Client: The target is an archaeal acylphosphatase, with this sequence: MQCNVKLYGIVQGVGFRERTRRMAKSLNLKGWVKNMKDGSVEAMIQGDPDSVEKLIQYCTSEIPNALVTDVKKRYVVEEEFDNFKIIK

The starting nanobody, numbered sequentially along the chain, is: QVQLVESGGGLVQAGGSLRLSCAASGSSNIIDKAGWYRQAPGKERELVAAILGPDGTTYYADSVKGRFTISRDNAKNTVYLQMNSLKPEDTAVYYCAALLPGFFRVYWGQGTQVTVSS

Here is the predicted structure of the unmutated complex.
Amino acid sequence: MQCNVKLYGIVQGVGFRERTRRMAKSLNLKGWVKNMKDGSVEAMIQGDPDSVEKLIQYCTSEIPNALVTDVKKRYVVEEEFDNFKIIK
Amino acid sequence: QVQLVESGGGLVQAGGSLRLSCAASGSSNIIDKAGWYRQAPGKERELVAAILGPDGTTYYADSVKGRFTISRDNAKNTVYLQMNSLKPEDTAVYYCAALLPGFFRVYWGQGTQVTVSS
Repeated sequence: MQCNVKLYGIVQGVGFRERTRRMAKSLNLKGWVKNMKDGSVEAMIQGDPDSVEKLIQYCTSEIPNALVTDVKKRYVVEEEFDNFKIIK
Repeated sequence: QVQLVESGGGLVQAGGSLRLSCAASGSSNIIDKAGWYRQAPGKERELVAAILGPDGTTYYADSVKGRFTISRDNAKNTVYLQMNSLKPEDTAVYYCAALLPGFFRVYWGQGTQVTVSS
């Protein structure tokens, strides 16, 4: 399964991308996470469907000092990923 | 189920003060994180202030720093926005957003109108 996720709120400057990457690796997920110019965070998440959902829930509600107020999900065709990266 | 009810809005003269309340009901869990947003006519909803966790870390938009204070009363499961030195540009509908433990999205209130006259 592969899901593109856009997360809005207080999501930049709070360690969001690194916490997302660490949780993604613990769940054996591939893809990337990136800060966007509009202040949102975008992630591409590939892996086991239950693990993808767990990562989305973690990002939405469990990252310290973040407040996610809107989440937009789009399920997409799988690409080739070998790790989970932070994109700058 | 979970409901957020805002109150405390109204009409006030510039330089005045208002205190907004956002009370959570329909859950035994205490609000984890909360924010106040506002939307003026023809503008997008903007974040004003937030309480970001149990350690009391707060956020304020630059336009309200030093004038607005966010706080909470866990016994009442309520979040407050104290608004001092109000300006006409603070006129908007103010919305509460709150995250409760065990829920995977924020809940939004219905909004309360704040009008600041010059």

Consultant: Every structure and every verdict on binding here comes from computed predictions, not measurements.

Client: The first round is G35A/L52I/F104R. The binder's Gly35 grazes the target's Leu67, its Leu52 rests on Asn65, and its Phe104 lies against Gln57. What happens to predicted binding if we go with these?

Consultant: It improves greatly, making this the running best. Ile52 in CDR2 packs against the target's Ile10, Asn65, Ala66 and Leu67. Arg104 in CDR3 hydrogen-bonds to Gln57 through both backbone and side chain. Ala35 still only grazes Leu67, and the binder's Lys33 stops packing on Ala66. Broader packing and a polar partner for glutamine could both help, but this round cannot divide the credit.

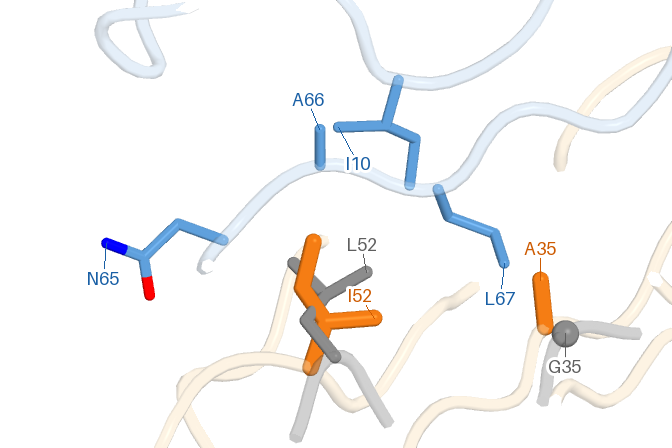
L52I and G35A beside the target's Ile10, Asn65, Ala66 and Leu67, with old side chains gray, new ones orange and target residues blue. The close-ups each come from a single predicted structure, whose polar contacts are dashed; a bond that most other predictions lack is treated as absent in the text.

Client: Next is K33E/Y59V/R104F. Lys33 in CDR1 hydrogen-bonds to the backbone of the target's Ile63 and Ala66 and leans on Leu67. Tyr59 skims its Val14 and Asn65, and Arg104 holds Gln57. Might this make a weaker binder?

Consultant: Yes, far weaker by prediction, with no reliable pose. Backbone carbonyls suit lysine's positive amine and would repel glutamate, while phenylalanine's ring cannot replace arginine's hydrogen bonding. Either could contribute, as could losing Tyr59.

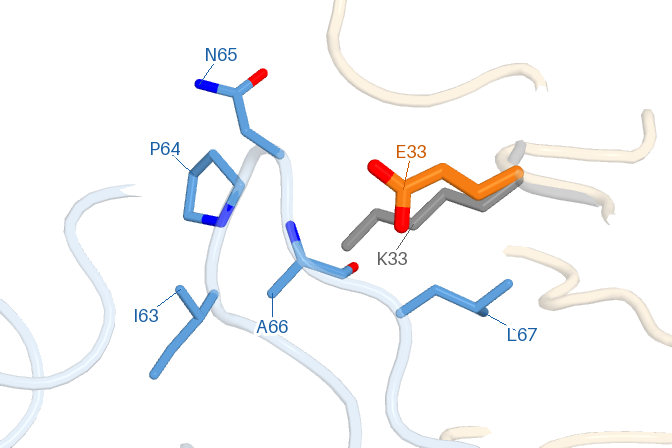
K33E laid onto the earlier pose, near the target's Ile63, Ala66 and Leu67.

Client: Does R104T alone cost us anything, given Arg104's bonds to the target's Gln57?

Consultant: Yes, predicted binding drops. Thr104 keeps the backbone bond and the packing, and Lys33 regains its contact with the target's Ala66, but the side-chain bond to Gln57 disappears. Threonine is probably too short to make it.

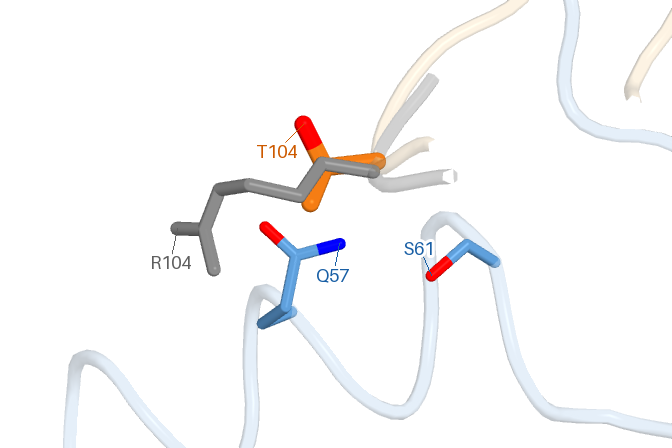
R104T beside the target's Gln57 and Ser61.

Client: Leu99 in CDR3 sits against the target's Ser61. Briefly: L99M and binding?

Consultant: Impairs it, in the model. Met99 reaches the target's Leu67 as well as Ser61. The binder's Tyr37 gains a hydrogen bond to Thr69, and its Ala50 packs on Ile10. Arg104, however, trades its hydrogen bonds with Gln57 for a salt bridge to the target's Glu62. The new contacts apparently do not repay that loss.

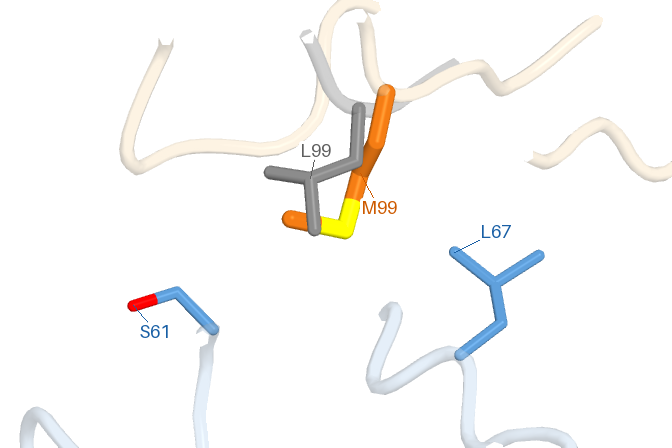
L99M beside the target's Ser61 and Leu67.

Client: Ala35 and Phe103 lightly touch the target's Leu67 and Ser61 respectively, while Arg104 bonds to its Gln57. What happens with A35G/F103L/R104S?

Consultant: Predicted binding gets much weaker, and no trustworthy placement emerges. Serine is probably too short to stand in for arginine, but the other mutations may share the blame.

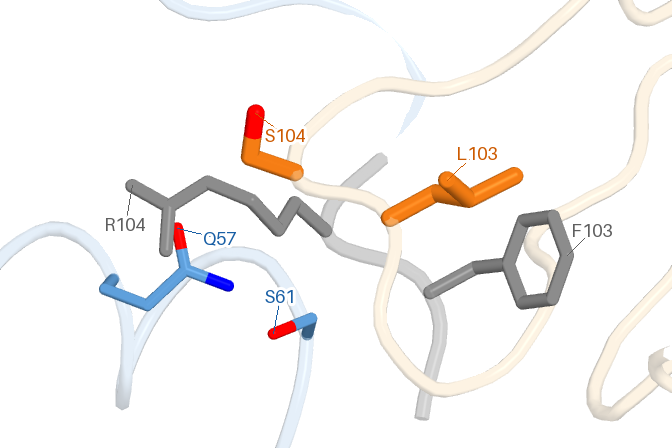
R104S and F103L with the target's Gln57 and Ser61.

Client: Gly53 and Tyr59 in CDR2 both skim the target's Asn65, with Tyr59 also near Val14. Val106 in CDR3 packs on its Thr69. Could you tell me whether G53T/Y59M/V106Y weakens the binder?

Consultant: Yes, severely in the prediction, which leaves the pose uncertain. Tyrosine may crowd the target strand carrying Thr69, and threonine may restrict a loop that had glycine's freedom. Neither effect is isolated.

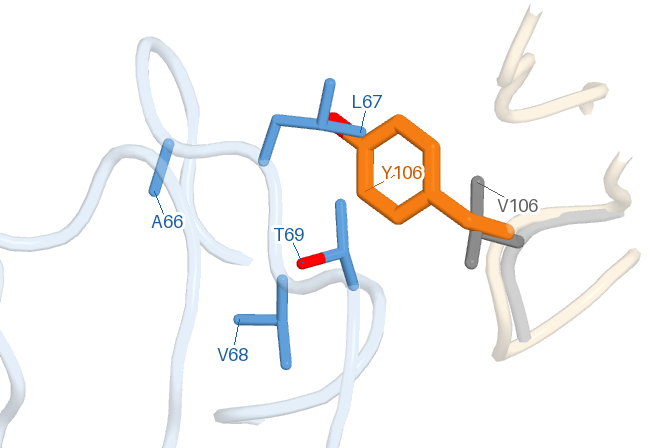
V106Y laid onto the earlier pose, beside the target's Ala66, Leu67, Val68 and Thr69.

Client: Ile52 nestles among the target's Ile10, Asn65, Ala66 and Leu67. Does I52Y cost us anything?

Consultant: Yes, a great deal of predicted binding, and the complex no longer settles convincingly. A long, rigid ring probably cannot fit where compact isoleucine sits against these target loops.

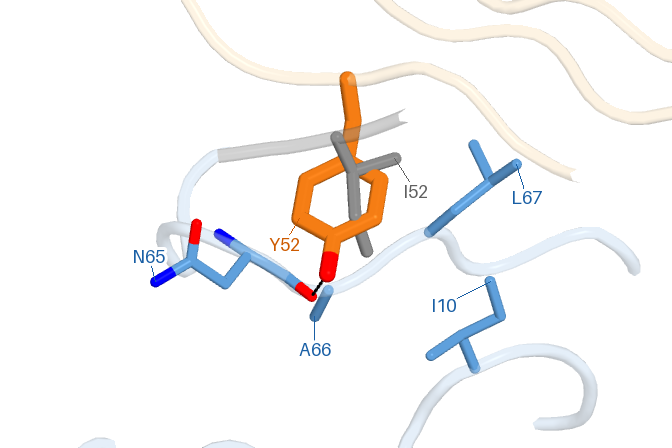
I52Y with the target's Ile10, Asn65, Ala66 and Leu67.

Client: Take that same Ile52 together with Ala35, which grazes the target's Leu67. Briefly: A35Q/I52Y and binding?

Consultant: The prediction is far worse, with no dependable pose. Tyr52 does that by itself, so we learn only that Gln35 does not rescue it.

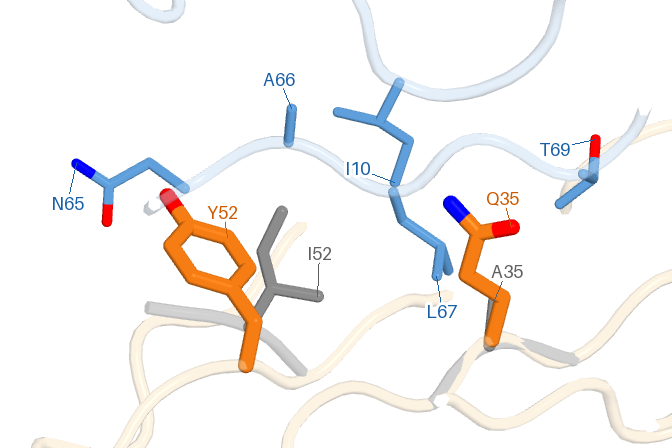
I52Y and A35Q laid onto the earlier pose, near the target's Ile10, Asn65, Leu67 and Thr69.

Client: What happens if we go with I52A/G53A/F103V? Ile52 has its patch around the target's Ile10, while Gly53 and Phe103 just brush its Asn65 and Ser61 respectively.

Consultant: Expected binding falls sharply, and the placement is unresolved. Alanine at 52 would plausibly leave a gap where isoleucine packs, although the other two mutations cloud that reading.

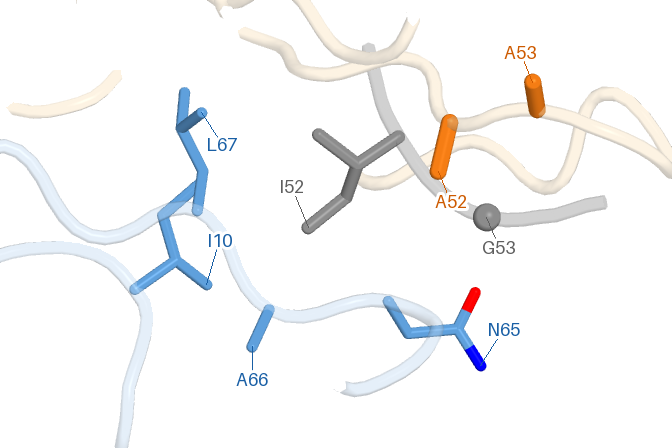
I52A and G53A with the target's Ile10, Asn65, Ala66 and Leu67.

Client: I am wondering whether R104N makes a weaker binder, with Arg104 hydrogen-bonded to the target's Gln57.

Consultant: Yes, a weaker one by prediction. Asn104 touches Gln57 without hydrogen-bonding to it. The binder's Leu99 also leaves the target's Ser61, though Val106 picks up Leu67. As with threonine, polarity without arginine's reach seems insufficient.

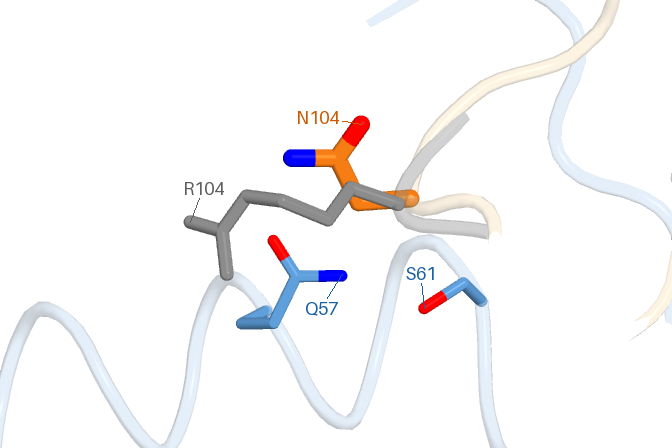
R104N beside the target's Gln57 and Ser61.

Client: Val106 rests on the target's Thr69. Does V106N cost us any binding?

Consultant: Yes, the predicted loss is large, and no pose is convincing. Asparagine would bring an amide into a close contact, and burying one without suitable hydrogen-bond partners is costly. That is a possible cause.

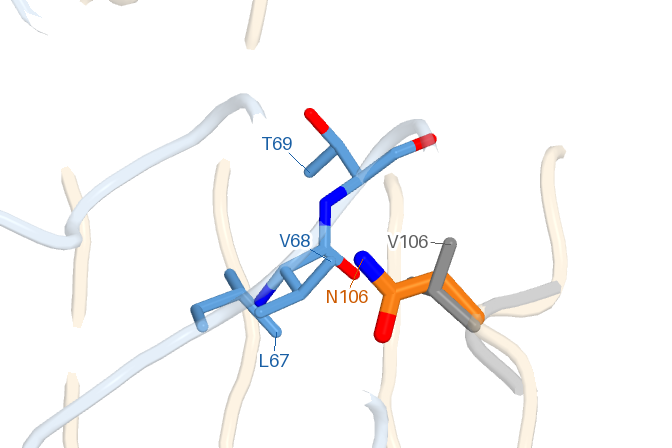
V106N laid onto the earlier pose, beside the target's Leu67, Val68 and Thr69.

Client: Ala50 in CDR2 only just reaches the target's Ile10. Briefly: A50L and binding?

Consultant: Impairs it badly in the model, leaving no credible arrangement. A light contact need not mean spare room, and leucine probably crowds either the target or its own neighbors.

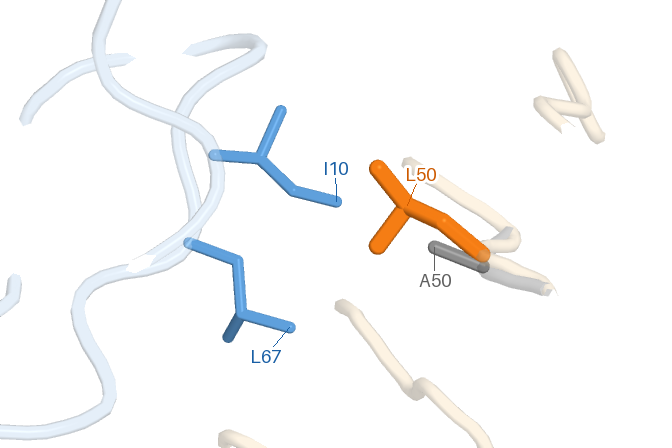
A50L laid onto the earlier pose, near the target's Ile10 and Leu67.

Client: Back to Val106, packed against the target's Thr69. What happens if we go with V106A?

Consultant: Predicted binding improves, and this becomes the running best. Ala106 merely brushes the target's Leu67, Val68 and Thr69, but the binder's framework residue Trp108 now hydrogen-bonds to the Thr69 backbone, and Lys33 packs on Ala66 again. A smaller nonpolar side chain seems to let the target strand settle closer.

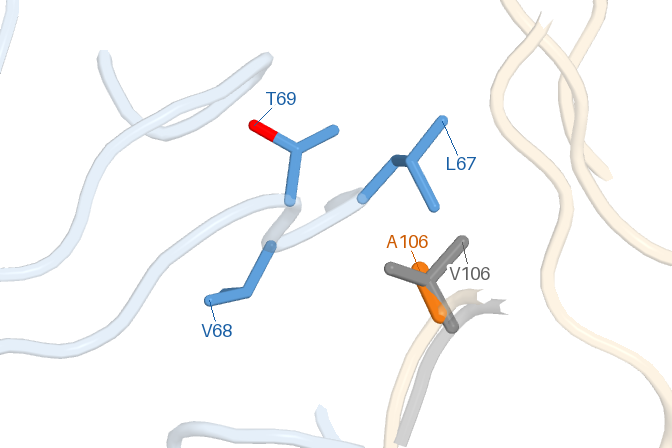
V106A beside the target's Leu67, Val68 and Thr69.

Client: Ala35 still makes only glancing contact with the target's Leu67. Would A35G make this a weaker binder?

Consultant: Yes, much weaker in the prediction. Gly35 grazes Leu67 just as alanine does, so the contacts do not explain it. The methyl group may support the nanobody's own packing or steady its backbone. This suggests that G35A contributes to the first round's gain.

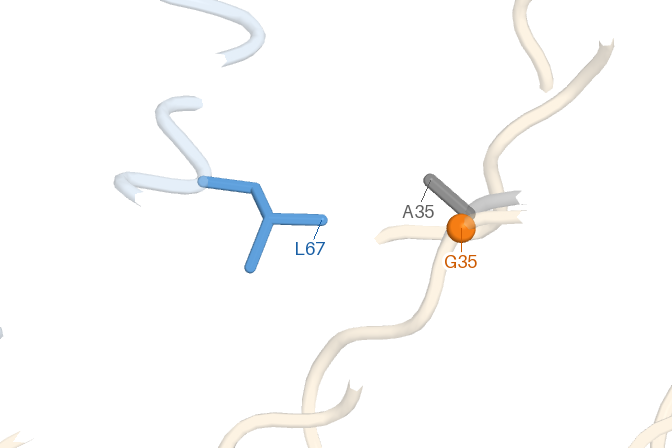
A35G beside the target's Leu67.

Client: Lys33 now bonds to the backbone of the target's Ile63, Pro64 and Ala66 and packs on Ala66 and Leu67. Leu99 lies against its Ser61. Does K33N/L99F cost us anything?

Consultant: Yes, predicted binding falls steeply, with no reliable pose. Asparagine lacks the length and charge that suit lysine to that cluster of carbonyls, and phenylalanine may be too bulky at 99. Either or both could be responsible.

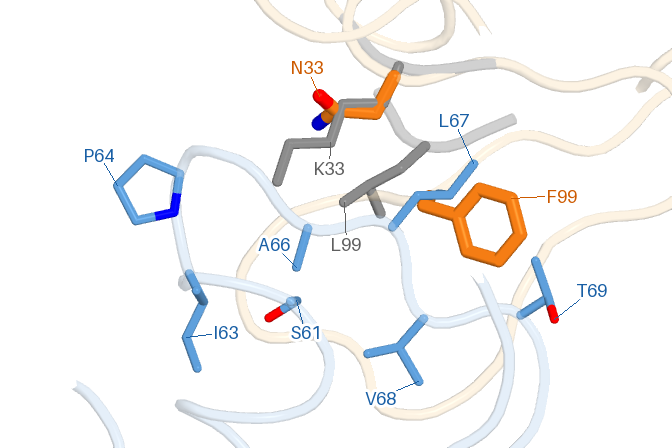
K33N and L99F laid onto the earlier pose, near the target's Ser61, Ile63, Pro64 and Ala66.

Client: Asn29 in CDR1 has no lasting target contact, Ile52 packs on the target's Ile10 and Asn65, and Ala106 brushes Leu67 through Thr69. Briefly: N29L/I52L/A106V and binding?

Consultant: Far worse, as computed. Leu29 makes no steady contact either. Leu52 packs on the target's Ile10, Asn65 and Leu67, and Val106 on Leu67 and Thr69, yet Trp108 loses its bond to the Thr69 backbone. That fits valine holding the strand away, though it may not account for the whole drop.

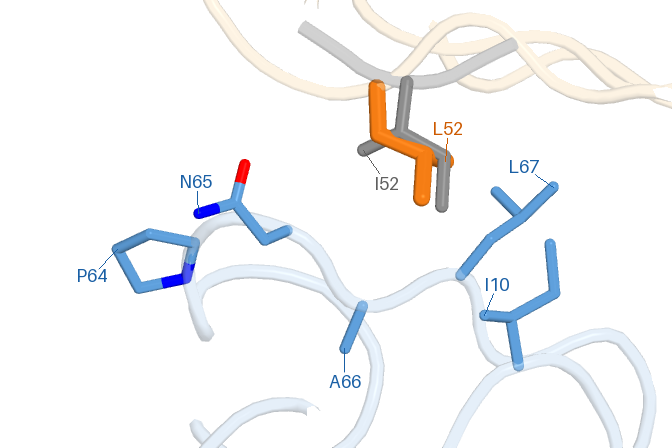
I52L beside the target's Ile10, Asn65 and Leu67.

Client: Ala50 now packs on the target's Ile10, Leu99 on its Ser61, and Arg104 bonds to its Gln57. What happens with A50S/L99F/R104K?

Consultant: Modelled binding gets much weaker, and the pose is in doubt. Serine puts a hydroxyl against a greasy side chain, Phe99 may crowd the site, and lysine keeps arginine's charge but not its flat hydrogen-bonding group. Their effects cannot be separated here.

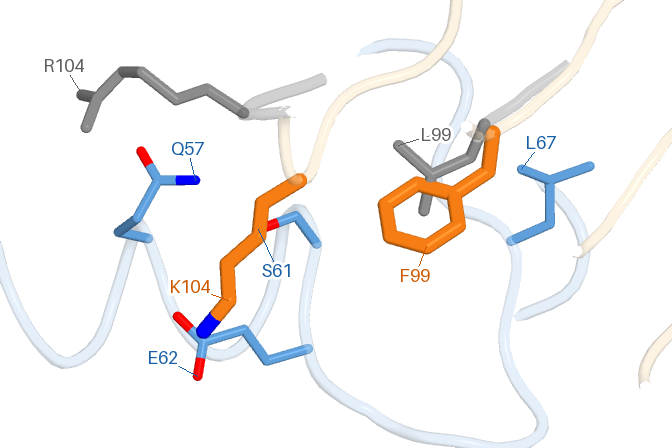
R104K and L99F laid onto the earlier pose, near the target's Gln57, Ser61, Glu62 and Leu67.

Client: Ala35 grazes the target's Leu67, and Arg105 in CDR3 skims its Thr60. Might A35I/R105L weaken the binder?

Consultant: Yes, greatly by prediction, with no settled placement. Isoleucine may overfill the space at 35, but replacing charged Arg105 could matter too.

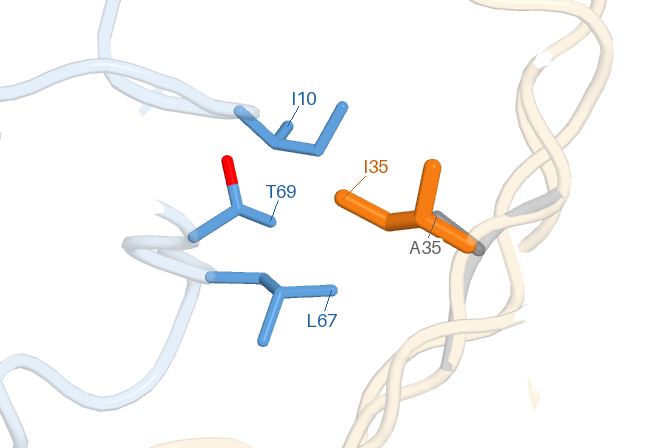
A35I laid onto the earlier pose, near the target's Ile10, Leu67 and Thr69.

Client: In CDR3, Pro101 has no persistent target contact and Phe103 hardly reaches the target's Ser61. Does P101R/F103L cost us anything?

Consultant: No, it gains predicted binding and becomes the running best. Arg101 has no steady contact either, and Leu103 still only brushes Ser61. Elsewhere, Trp108 gains a hydrogen bond to the target's Asp70, while Lys33 stops packing on Ala66 and Leu67. The loop may shift slightly and reseat the binder, but neither mutation can be credited alone.

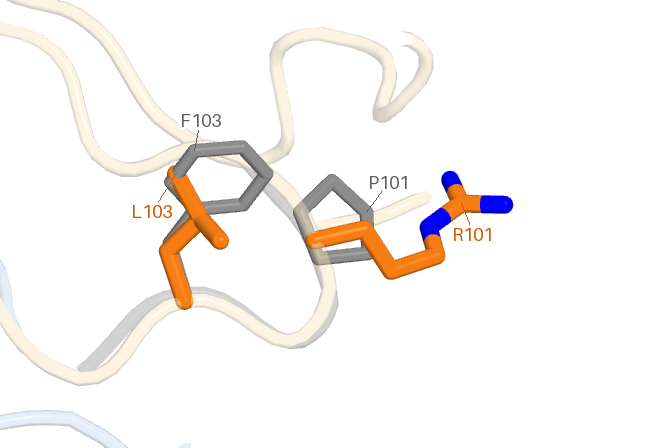
F103L and P101R, with no target residue close enough to be drawn.

Client: Which design comes out best overall?

Consultant: That one, carrying G35A/L52I/P101R/F103L/F104R/V106A. It is predicted to bind far better than the start, with a confidently modelled interface. Its sequence is: QVQLVESGGGLVQAGGSLRLSCAASGSSNIIDKAAWYRQAPGKERELVAAIIGPDGTTYYADSVKGRFTISRDNAKNTVYLQMNSLKPEDTAVYYCAALLRGLRRAYWGQGTQVTVSS

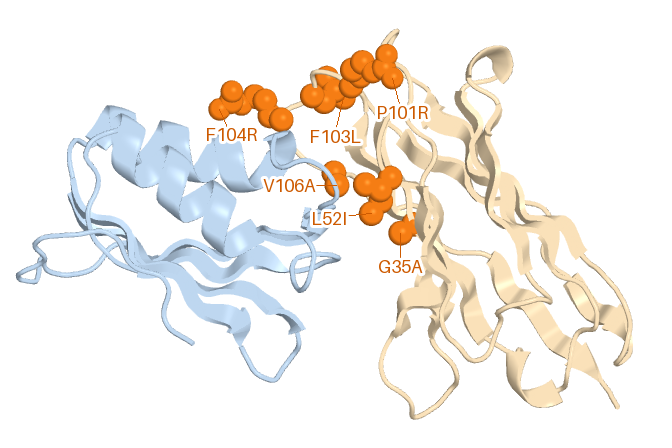
The whole final complex, with the target pale blue, the binder pale orange and side chains that differ from the start as orange spheres.

Client: So what does this target want from a binder?

Consultant: The predictions favor well-placed hydrogen bonds around a snug nonpolar center. On the target's helix, Gln57 is best served by the long reach of Arg104, with Leu99 resting on Ser61. In the following loop, the backbone of Ile63 and Ala66 accepts bonds from Lys33, though that lysine is never changed alone. Compact, hydrophobic Ile52 covers the target's Ile10 and Asn65, helped at Ile10 by the framework's Leu47. Along the target's strand, the binder's Tyr37 and Trp108 pack on Thr69, and Trp108 hydrogen-bonds to the Thr69 backbone and to Asp70.

The predictions also favor alanine at binder positions 35, 50 and 106, and the pairing of Arg101 with Leu103. They argue against glycine at 35, leucine at 50, tyrosine at 52, methionine at 99, short polar residues at 104 and asparagine at 106. Extra packing is not worth seeking if it displaces the hydrogen bonds to the target's Gln57 or Thr69.